# An antibody against a helix-turn-helix protein from Alloscardovia omnicolens

The surface this antibody covered ran across several helices and the neighbouring loops of its target, a helix-turn-helix domain-containing protein from Alloscardovia omnicolens. Every structure and binding effect here came from computation, not measurement.

The target was: MFNEEPHYELTVRRELSEFICTTTALMDSLVQHNQPERSSQNLLHEQRVQQLLNHIHTHFDETITLDSLAALISVSPSEVLRCFKAVIGLSPIRYVKNYRLHSAAHLLSDTDYPIRTVYEMCGFDDSSYFSKSFKEVYGKSPREYRSKQ

The starting antibody Fv was: VH: DVQLQESGPSLVKPSQTLSLTCSVTGDSISKGRWSWIRKFPGNRLEYMGFVNRHGVTFYNPSLKSRISITRDTSKNQYYLDLNSVTTEDTATYYCANGYLEYWGQGTLVTVSA VL: DIVLTQSPATLSVTPGNSVSLSCRASQSYSNYFHWYQQKSHESPRLLIKYATFLESGIPSRFSGSGSGTDFTLSINSVETEDFGMYFCQQYSFMFATFGGGTKLEIK

The two are predicted to dock like this:
Amino acid sequence: MFNEEPHYELTVRRELSEFICTTTALMDSLVQHNQPERSSQNLLHEQRVQQLLNHIHTHFDETITLDSLAALISVSPSEVLRCFKAVIGLSPIRYVKNYRLHSAAHLLSDTDYPIRTVYEMCGFDDSSYFSKSFKEVYGKSPREYRSKQ
Amino acid sequence: DVQLQESGPSLVKPSQTLSLTCSVTGDSISKGRWSWIRKFPGNRLEYMGFVNRHGVTFYNPSLKSRISITRDTSKNQYYLDLNSVTTEDTATYYCANGYLEYWGQGTLVTVSA
Amino acid sequence: DIVLTQSPATLSVTPGNSVSLSCRASQSYSNYFHWYQQKSHESPRLLIKYATFLESGIPSRFSGSGSGTDFTLSINSVETEDFGMYFCQQYSFMFATFGGGTKLEIK
């Protein structure tokens, strides 16, 4: 029996918007720093990465691979990796993992969902992997993180 | 190509349970999210909820006590149960993938005595 | 709660003219806005994803713009097959919210 906070959707959306805004600001900084004048290649990478980000932010709960991202924008997996690292500074798969962990942290704080429900909603398949990954990023287990609230 | 097809009764009596099936071809429901949406006679669309690849469900709060979405991956089907219906549940019911890219054709369900 | 307000509720247009349909969100949010067309007796058809991205197979006379709380669907040189209902939709986390719709009809 679920007990959802009345405004959990707004809280999660606000925090994800902040994450997106931070990533957008980083993209703007990287473009300006690396290329004082814009080139056709930089604009292409930026467009490709925006498509990848739109997909990741709306589909992060499904399986995402370099191959699936490559198919999305009709390039090779190596090109996905190059474009994304050049613009974002992380591999796409590491970015997806961080986005899933951030989303899980917000659900842990804002809802009463069981821990298993939280990580399964966020696209993790394995309890041990989730707990380890979460602790590496947040310094606490998911249970410890929630009880601090 | 992904195709979704709704099936079930077109007439349901008040206080009964509305039960619908979505049959999916061209993709596996063991991946992604799978949704139910309804359109009322006044053209208002309402998102009802989803079931994901782990069997986790997320429901519209307005329906939370009445709705159940389940699946059978061996049949590549997922289901809607809406309990205790009233005439205000009369609508066209659609299944769709969870990203609302692919929709079924819709099935009109009328709730009347 | 997030509310999407579409305006106008009905828009009458002569084929060949251009129109713009408005969708306003009650709170600022990212560009996870989508636009759908629904003709009589058909299911909704996705036109525009993420406010501005034209879906494959959709005619180029359709375009989307906007950000923040204000989003616009534009149809350049309306054709007779374009008449019907238009819905905006916001996808938030995993939950979808729809606008009330705009009916595009022949003048």

Numbering is sequential along each chain and follows no antibody scheme. Binder residues carry the label VH or VL.

## VH p.Arg53Trp

In silico, the VH p.Arg53Trp variant's affinity declined sharply relative to the parent sequence, meaning the best design so far. This CDR-H2 arginine had formed a salt bridge with target Asp125 and hydrogen bonds to target Thr63 and the backbones of Asp61 and Gly123. Tryptophan lay against the site but kept only the Asp61 bond, suggesting that bulk could not replace charge and hydrogen bonding. Arginine stayed.

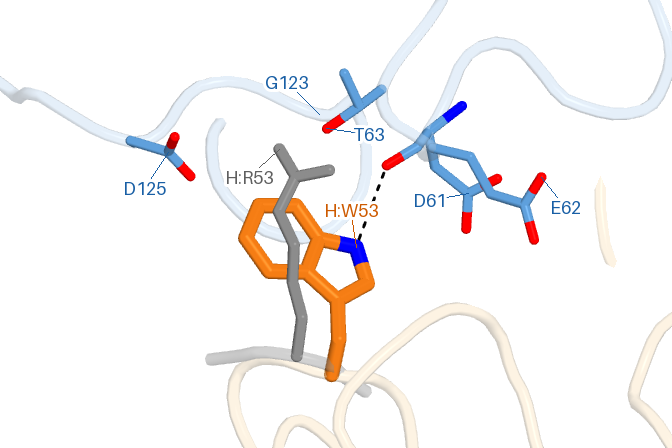
VH p.Arg53Trp is shown with the old side chain gray, the new one orange, and target Asp61, Glu62, Thr63, Gly123 and Asp125 blue. The close-ups each come from a single predicted structure, whose polar contacts are dashed; the discussion ignores those that don't recur across predictions.

## VH p.Tyr99Leu

Under VH p.Tyr99Leu, predicted affinity went down steeply. In CDR-H3, tyrosine had rested against target His59 and Glu62 and hydrogen-bonded to the latter. Leucine reached only His59, and the pose shifted. It probably lacked both the length and the hydroxyl needed here, and it was dropped.

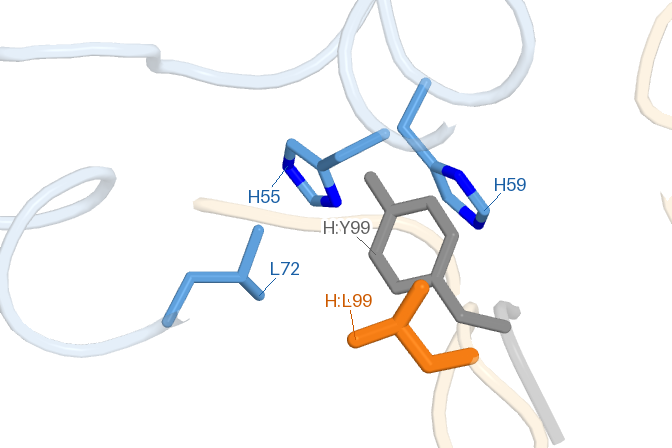
VH p.Tyr99Leu appears with target His55, His59 and Leu72, the old binder overlaid on the new pose.

## VL p.Tyr91Leu

Following VL p.Tyr91Leu, the antibody was predicted to bind more tightly. Both side chains at this CDR-L3 position touched target Thr58, while VH Arg33 lost a hydrogen bond to that residue's backbone. The contacts did not explain the gain, but this design became the parent sequence.

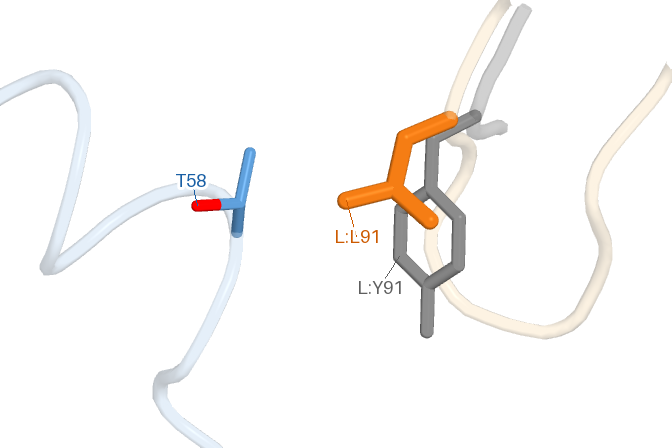
VL p.Tyr91Leu is shown beside target Thr58.

## VL p.Tyr29Leu and VL p.Tyr32Trp

Next came VL p.Tyr29Leu with VL p.Tyr32Trp, and the predicted call was reduced binding. In CDR-L1, leucine gave up the contact with target Arg13. Tryptophan stayed against target His57 and Thr58 but lost Ile20, Asn54 and the hydrogen bond to His57. Either mutation could have been responsible, and neither was kept.

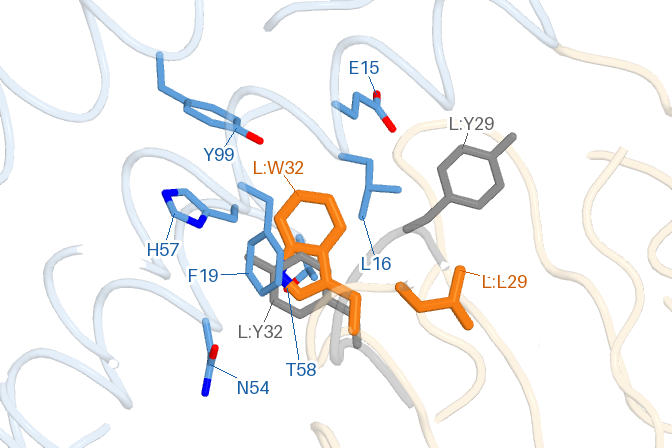
VL p.Tyr29Leu and VL p.Tyr32Trp appear with target residues including Asn54, His57 and Thr58.

## VH p.Phe58Leu and VH p.Tyr99Arg

For the design with VH p.Phe58Leu and VH p.Tyr99Arg, computed affinity fell. VH position 58 only grazed the target before and after. Arginine kept tyrosine's contact with target His59 but lost Thr58 and the hydrogen bonds to Asp61 and Glu62. A positive charge near those acids was apparently not enough, though the paired mutations left the cause uncertain. Both were discarded.

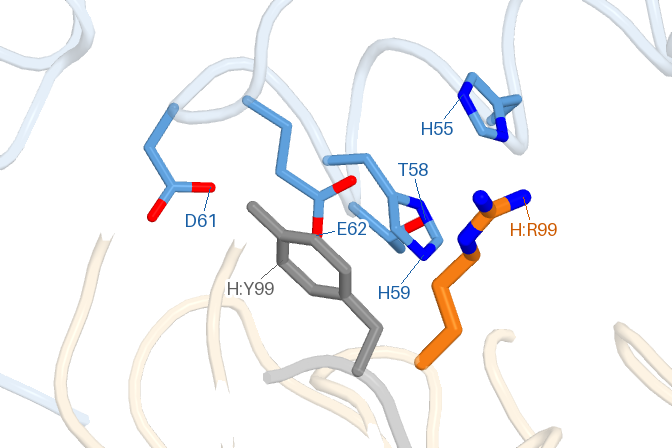
VH p.Tyr99Arg is shown with target His55, Thr58, His59, Asp61 and Glu62.

## VL p.Ser92His

As a variant of the parent sequence, VL p.Ser92His was modelled as about an equally effective binder. Serine had leaned on target Arg13, whereas histidine just brushed Ser17. The pose moved and VH Arg33 regained its bond to the target Thr58 backbone, perhaps offsetting the loss. Serine remained.

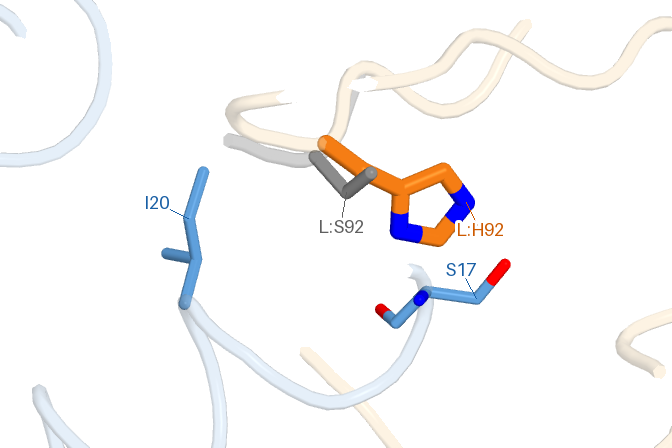
VL p.Ser92His appears with target Ser17 and Ile20, the old binder overlaid on the new pose.

## VH p.Arg53His and VH p.Glu101Asn

In silico, affinity with VH p.Arg53His and VH p.Glu101Asn declined greatly. Histidine, shorter and mostly neutral, lost the salt bridge to target Asp125 and the bonds to the Asp61 and Gly123 backbones. Asparagine lost glutamate's hydrogen bond to target His59, and the antibody repositioned. The earlier tryptophan result made arginine's removal a plausible cause, although this design could not isolate it. The parent sequence stood.

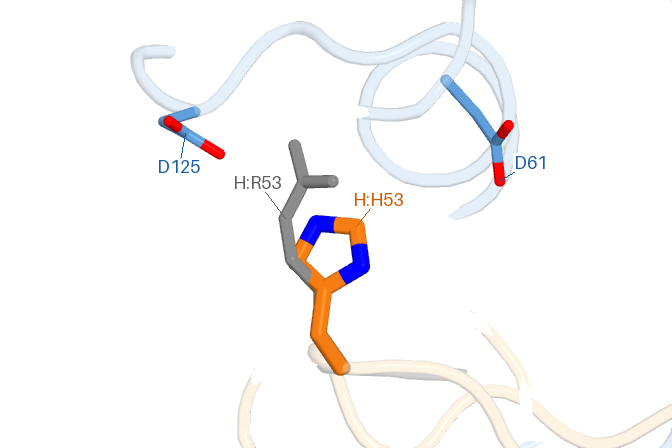
VH p.Arg53His appears with target Asp61 and Asp125, the old binder overlaid on the new pose.

## VH p.Phe58Ser and VL p.Ser92Gly

Under VH p.Phe58Ser and VL p.Ser92Gly, expected affinity held roughly steady. The VH mutation removed only glancing contacts with target Tyr113 and Met121. Glycine exchanged packing against target Arg13 for a backbone hydrogen bond, and the backbones of VL Phe93 and Met94 gained bonds to target Glu9. Neither original side chain seemed essential, but the pair was not adopted.

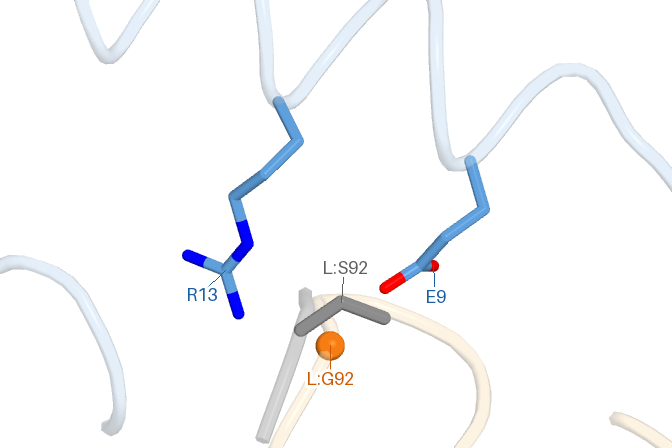
VL p.Ser92Gly is shown with target Glu9 and Arg13.

## VL p.Ser92Thr

Following VL p.Ser92Thr, the antibody was expected to bind about as tightly as the parent sequence. In an altered pose, threonine left target Arg13 and skimmed Ser17 and Ile20. Serine's contact again looked dispensable, and nothing was carried forward.

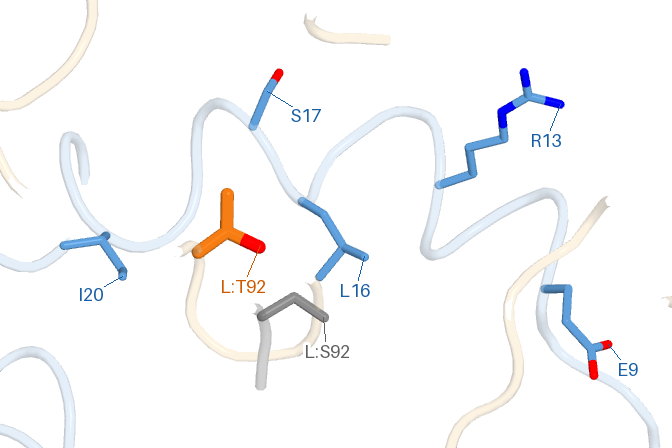
VL p.Ser92Thr is shown with target Glu9, Arg13, Leu16, Ser17 and Ile20.

## VH p.Gly32Lys and VL p.Met94Leu

Then came VH p.Gly32Lys with VL p.Met94Leu, and the predicted call was enhanced binding. Where glycine in CDR-H1 had hardly reached target Glu62, lysine settled against it, and the VH Arg33 backbone gained a hydrogen bond to that glutamate. Methionine had rested on target Tyr8 and Met121, while leucine only grazed Met121.

Lysine plausibly suited the acidic loop, although it formed no salt bridge and the credit could not be divided. Both mutations entered the parent sequence.

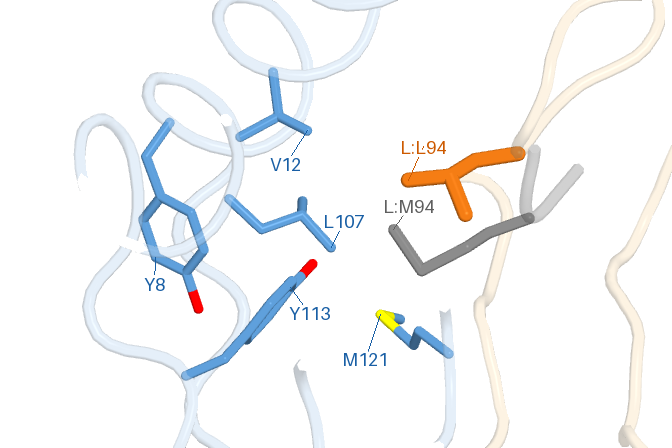
VL p.Met94Leu is shown with target Tyr8, Val12, Leu107, Tyr113 and Met121.

## VL p.Ser92Gly

For VL p.Ser92Gly alone, computed affinity stayed about level with the new parent sequence. By now serine made only faint contact with target Arg13 and Ser17, and glycine made no steady contact. There was seemingly little to lose, and the sequence was left as it was.

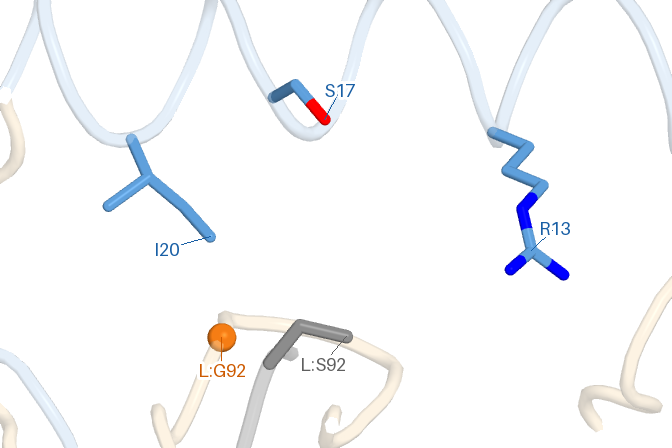
VL p.Ser92Gly is shown with target Arg13, Ser17 and Ile20.

## VH p.Lys32Asn and VL p.Leu94Lys

The design with VH p.Lys32Asn and VL p.Leu94Lys was modelled as a much weaker binder. Asparagine scarcely met target Glu62, the VH Arg33 backbone bond to it disappeared, and the pose changed. The new VL lysine lay against target Phe2 and Tyr8. Loosening the acidic loop or placing a charge among hydrophobic residues could each have been costly. Both mutations were rejected.

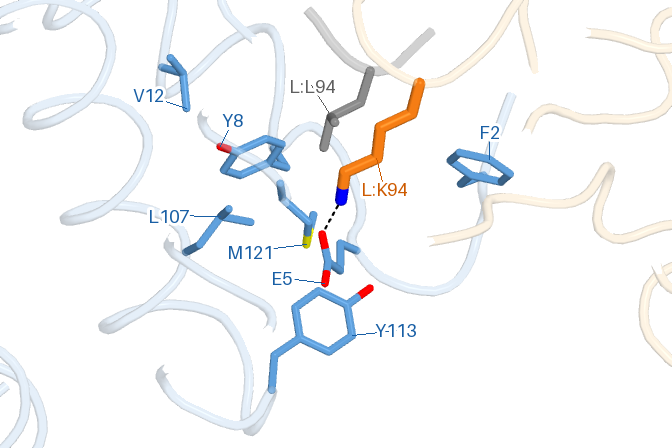
VL p.Leu94Lys appears with target residues including Phe2, Tyr8 and Met121.

## VH p.Lys32Tyr and VL p.Tyr50Gln

In silico, affinity with VH p.Lys32Tyr and VL p.Tyr50Gln declined. The new VH tyrosine only brushed target Glu62, where lysine had packed. In CDR-L2, glutamine lost the hydrogen bond to target Thr58 and most of the contact with Asn54. Either loss might have mattered, and neither mutation went forward.

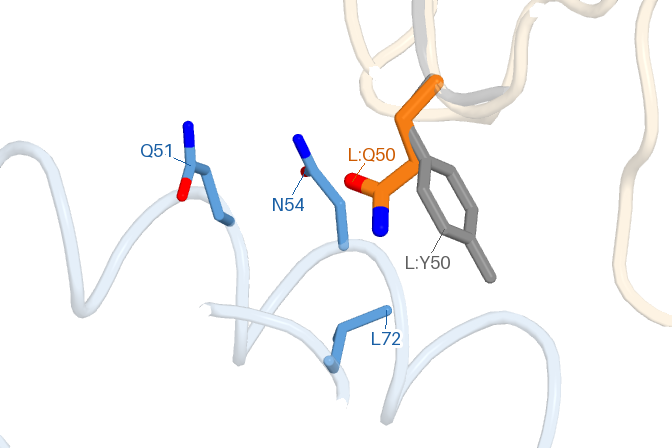
VL p.Tyr50Gln appears with target Gln51, Asn54 and Leu72, the old binder overlaid on the new pose.

## VH p.Arg33Gln and VL p.Phe95Trp

Under VH p.Arg33Gln and VL p.Phe95Trp, predicted affinity went far down. Glutamine kept its backbone bond to target Glu62 but, being neutral, lost the salt bridge to Asp61. The pose shifted, and VH Tyr99 lost its own bond to target Glu62. VL position 95 had no steady target contact either way, so the lost charge was the likelier cause, though an indirect effect of tryptophan remained possible. The pair was set aside.

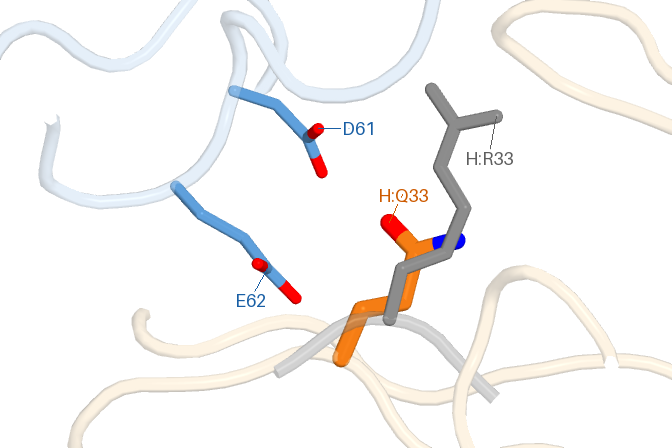
VH p.Arg33Gln is shown with target Asp61 and Glu62.

## VH p.Lys31Ile

Following VH p.Lys31Ile, the antibody was predicted to bind about as tightly as before. Lysine had made no lasting target contact, and isoleucine merely grazed target Glu62, as might be expected at the rim of an interface. Lysine stayed.

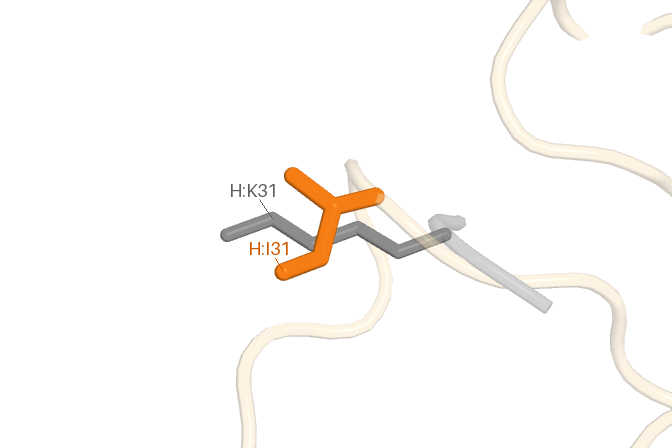
VH p.Lys31Ile is shown with no target residue near enough to be drawn.

## VH p.Gly32Lys, VL p.Tyr91Leu and VL p.Met94Leu together

The best design carried these three mutations. It was predicted to bind far better than the starting antibody, with a confidently modelled interface.

Its sequence was: VH: DVQLQESGPSLVKPSQTLSLTCSVTGDSISKKRWSWIRKFPGNRLEYMGFVNRHGVTFYNPSLKSRISITRDTSKNQYYLDLNSVTTEDTATYYCANGYLEYWGQGTLVTVSA VL: DIVLTQSPATLSVTPGNSVSLSCRASQSYSNYFHWYQQKSHESPRLLIKYATFLESGIPSRFSGSGSGTDFTLSINSVETEDFGMYFCQQLSFLFATFGGGTKLEIK

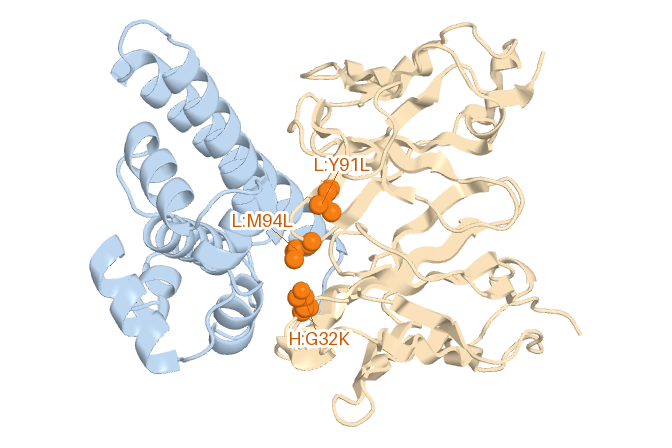
The whole final complex has the target pale blue, the binder pale orange, and the side chains that differ from the start as orange spheres.

So what did this target want? Above all, the predictions favored positive charge and hydrogen-bond donors facing its acidic loops: VH Arg53 at target Asp125, VH Tyr99 at target Asp61 and Glu62, and probably VH Arg33 at target Asp61. Paired mutations gave more tentative support to VH Lys32 at target Glu62, and to VL Tyr32 and Tyr50, whose rings and hydroxyls met the target helix from Asn54 to Thr58.

In CDR-L3, the predictions favored leucine over tyrosine at VL position 91 and possibly an uncharged, hydrophobic side chain at VL position 94. VL position 92 and VH position 31 tolerated the changes tried, as VH position 58 appeared to. What the predictions argued against was replacing the salt-bridging arginines or the hydrogen-bonding tyrosines, even with a larger ring or a seemingly complementary charge.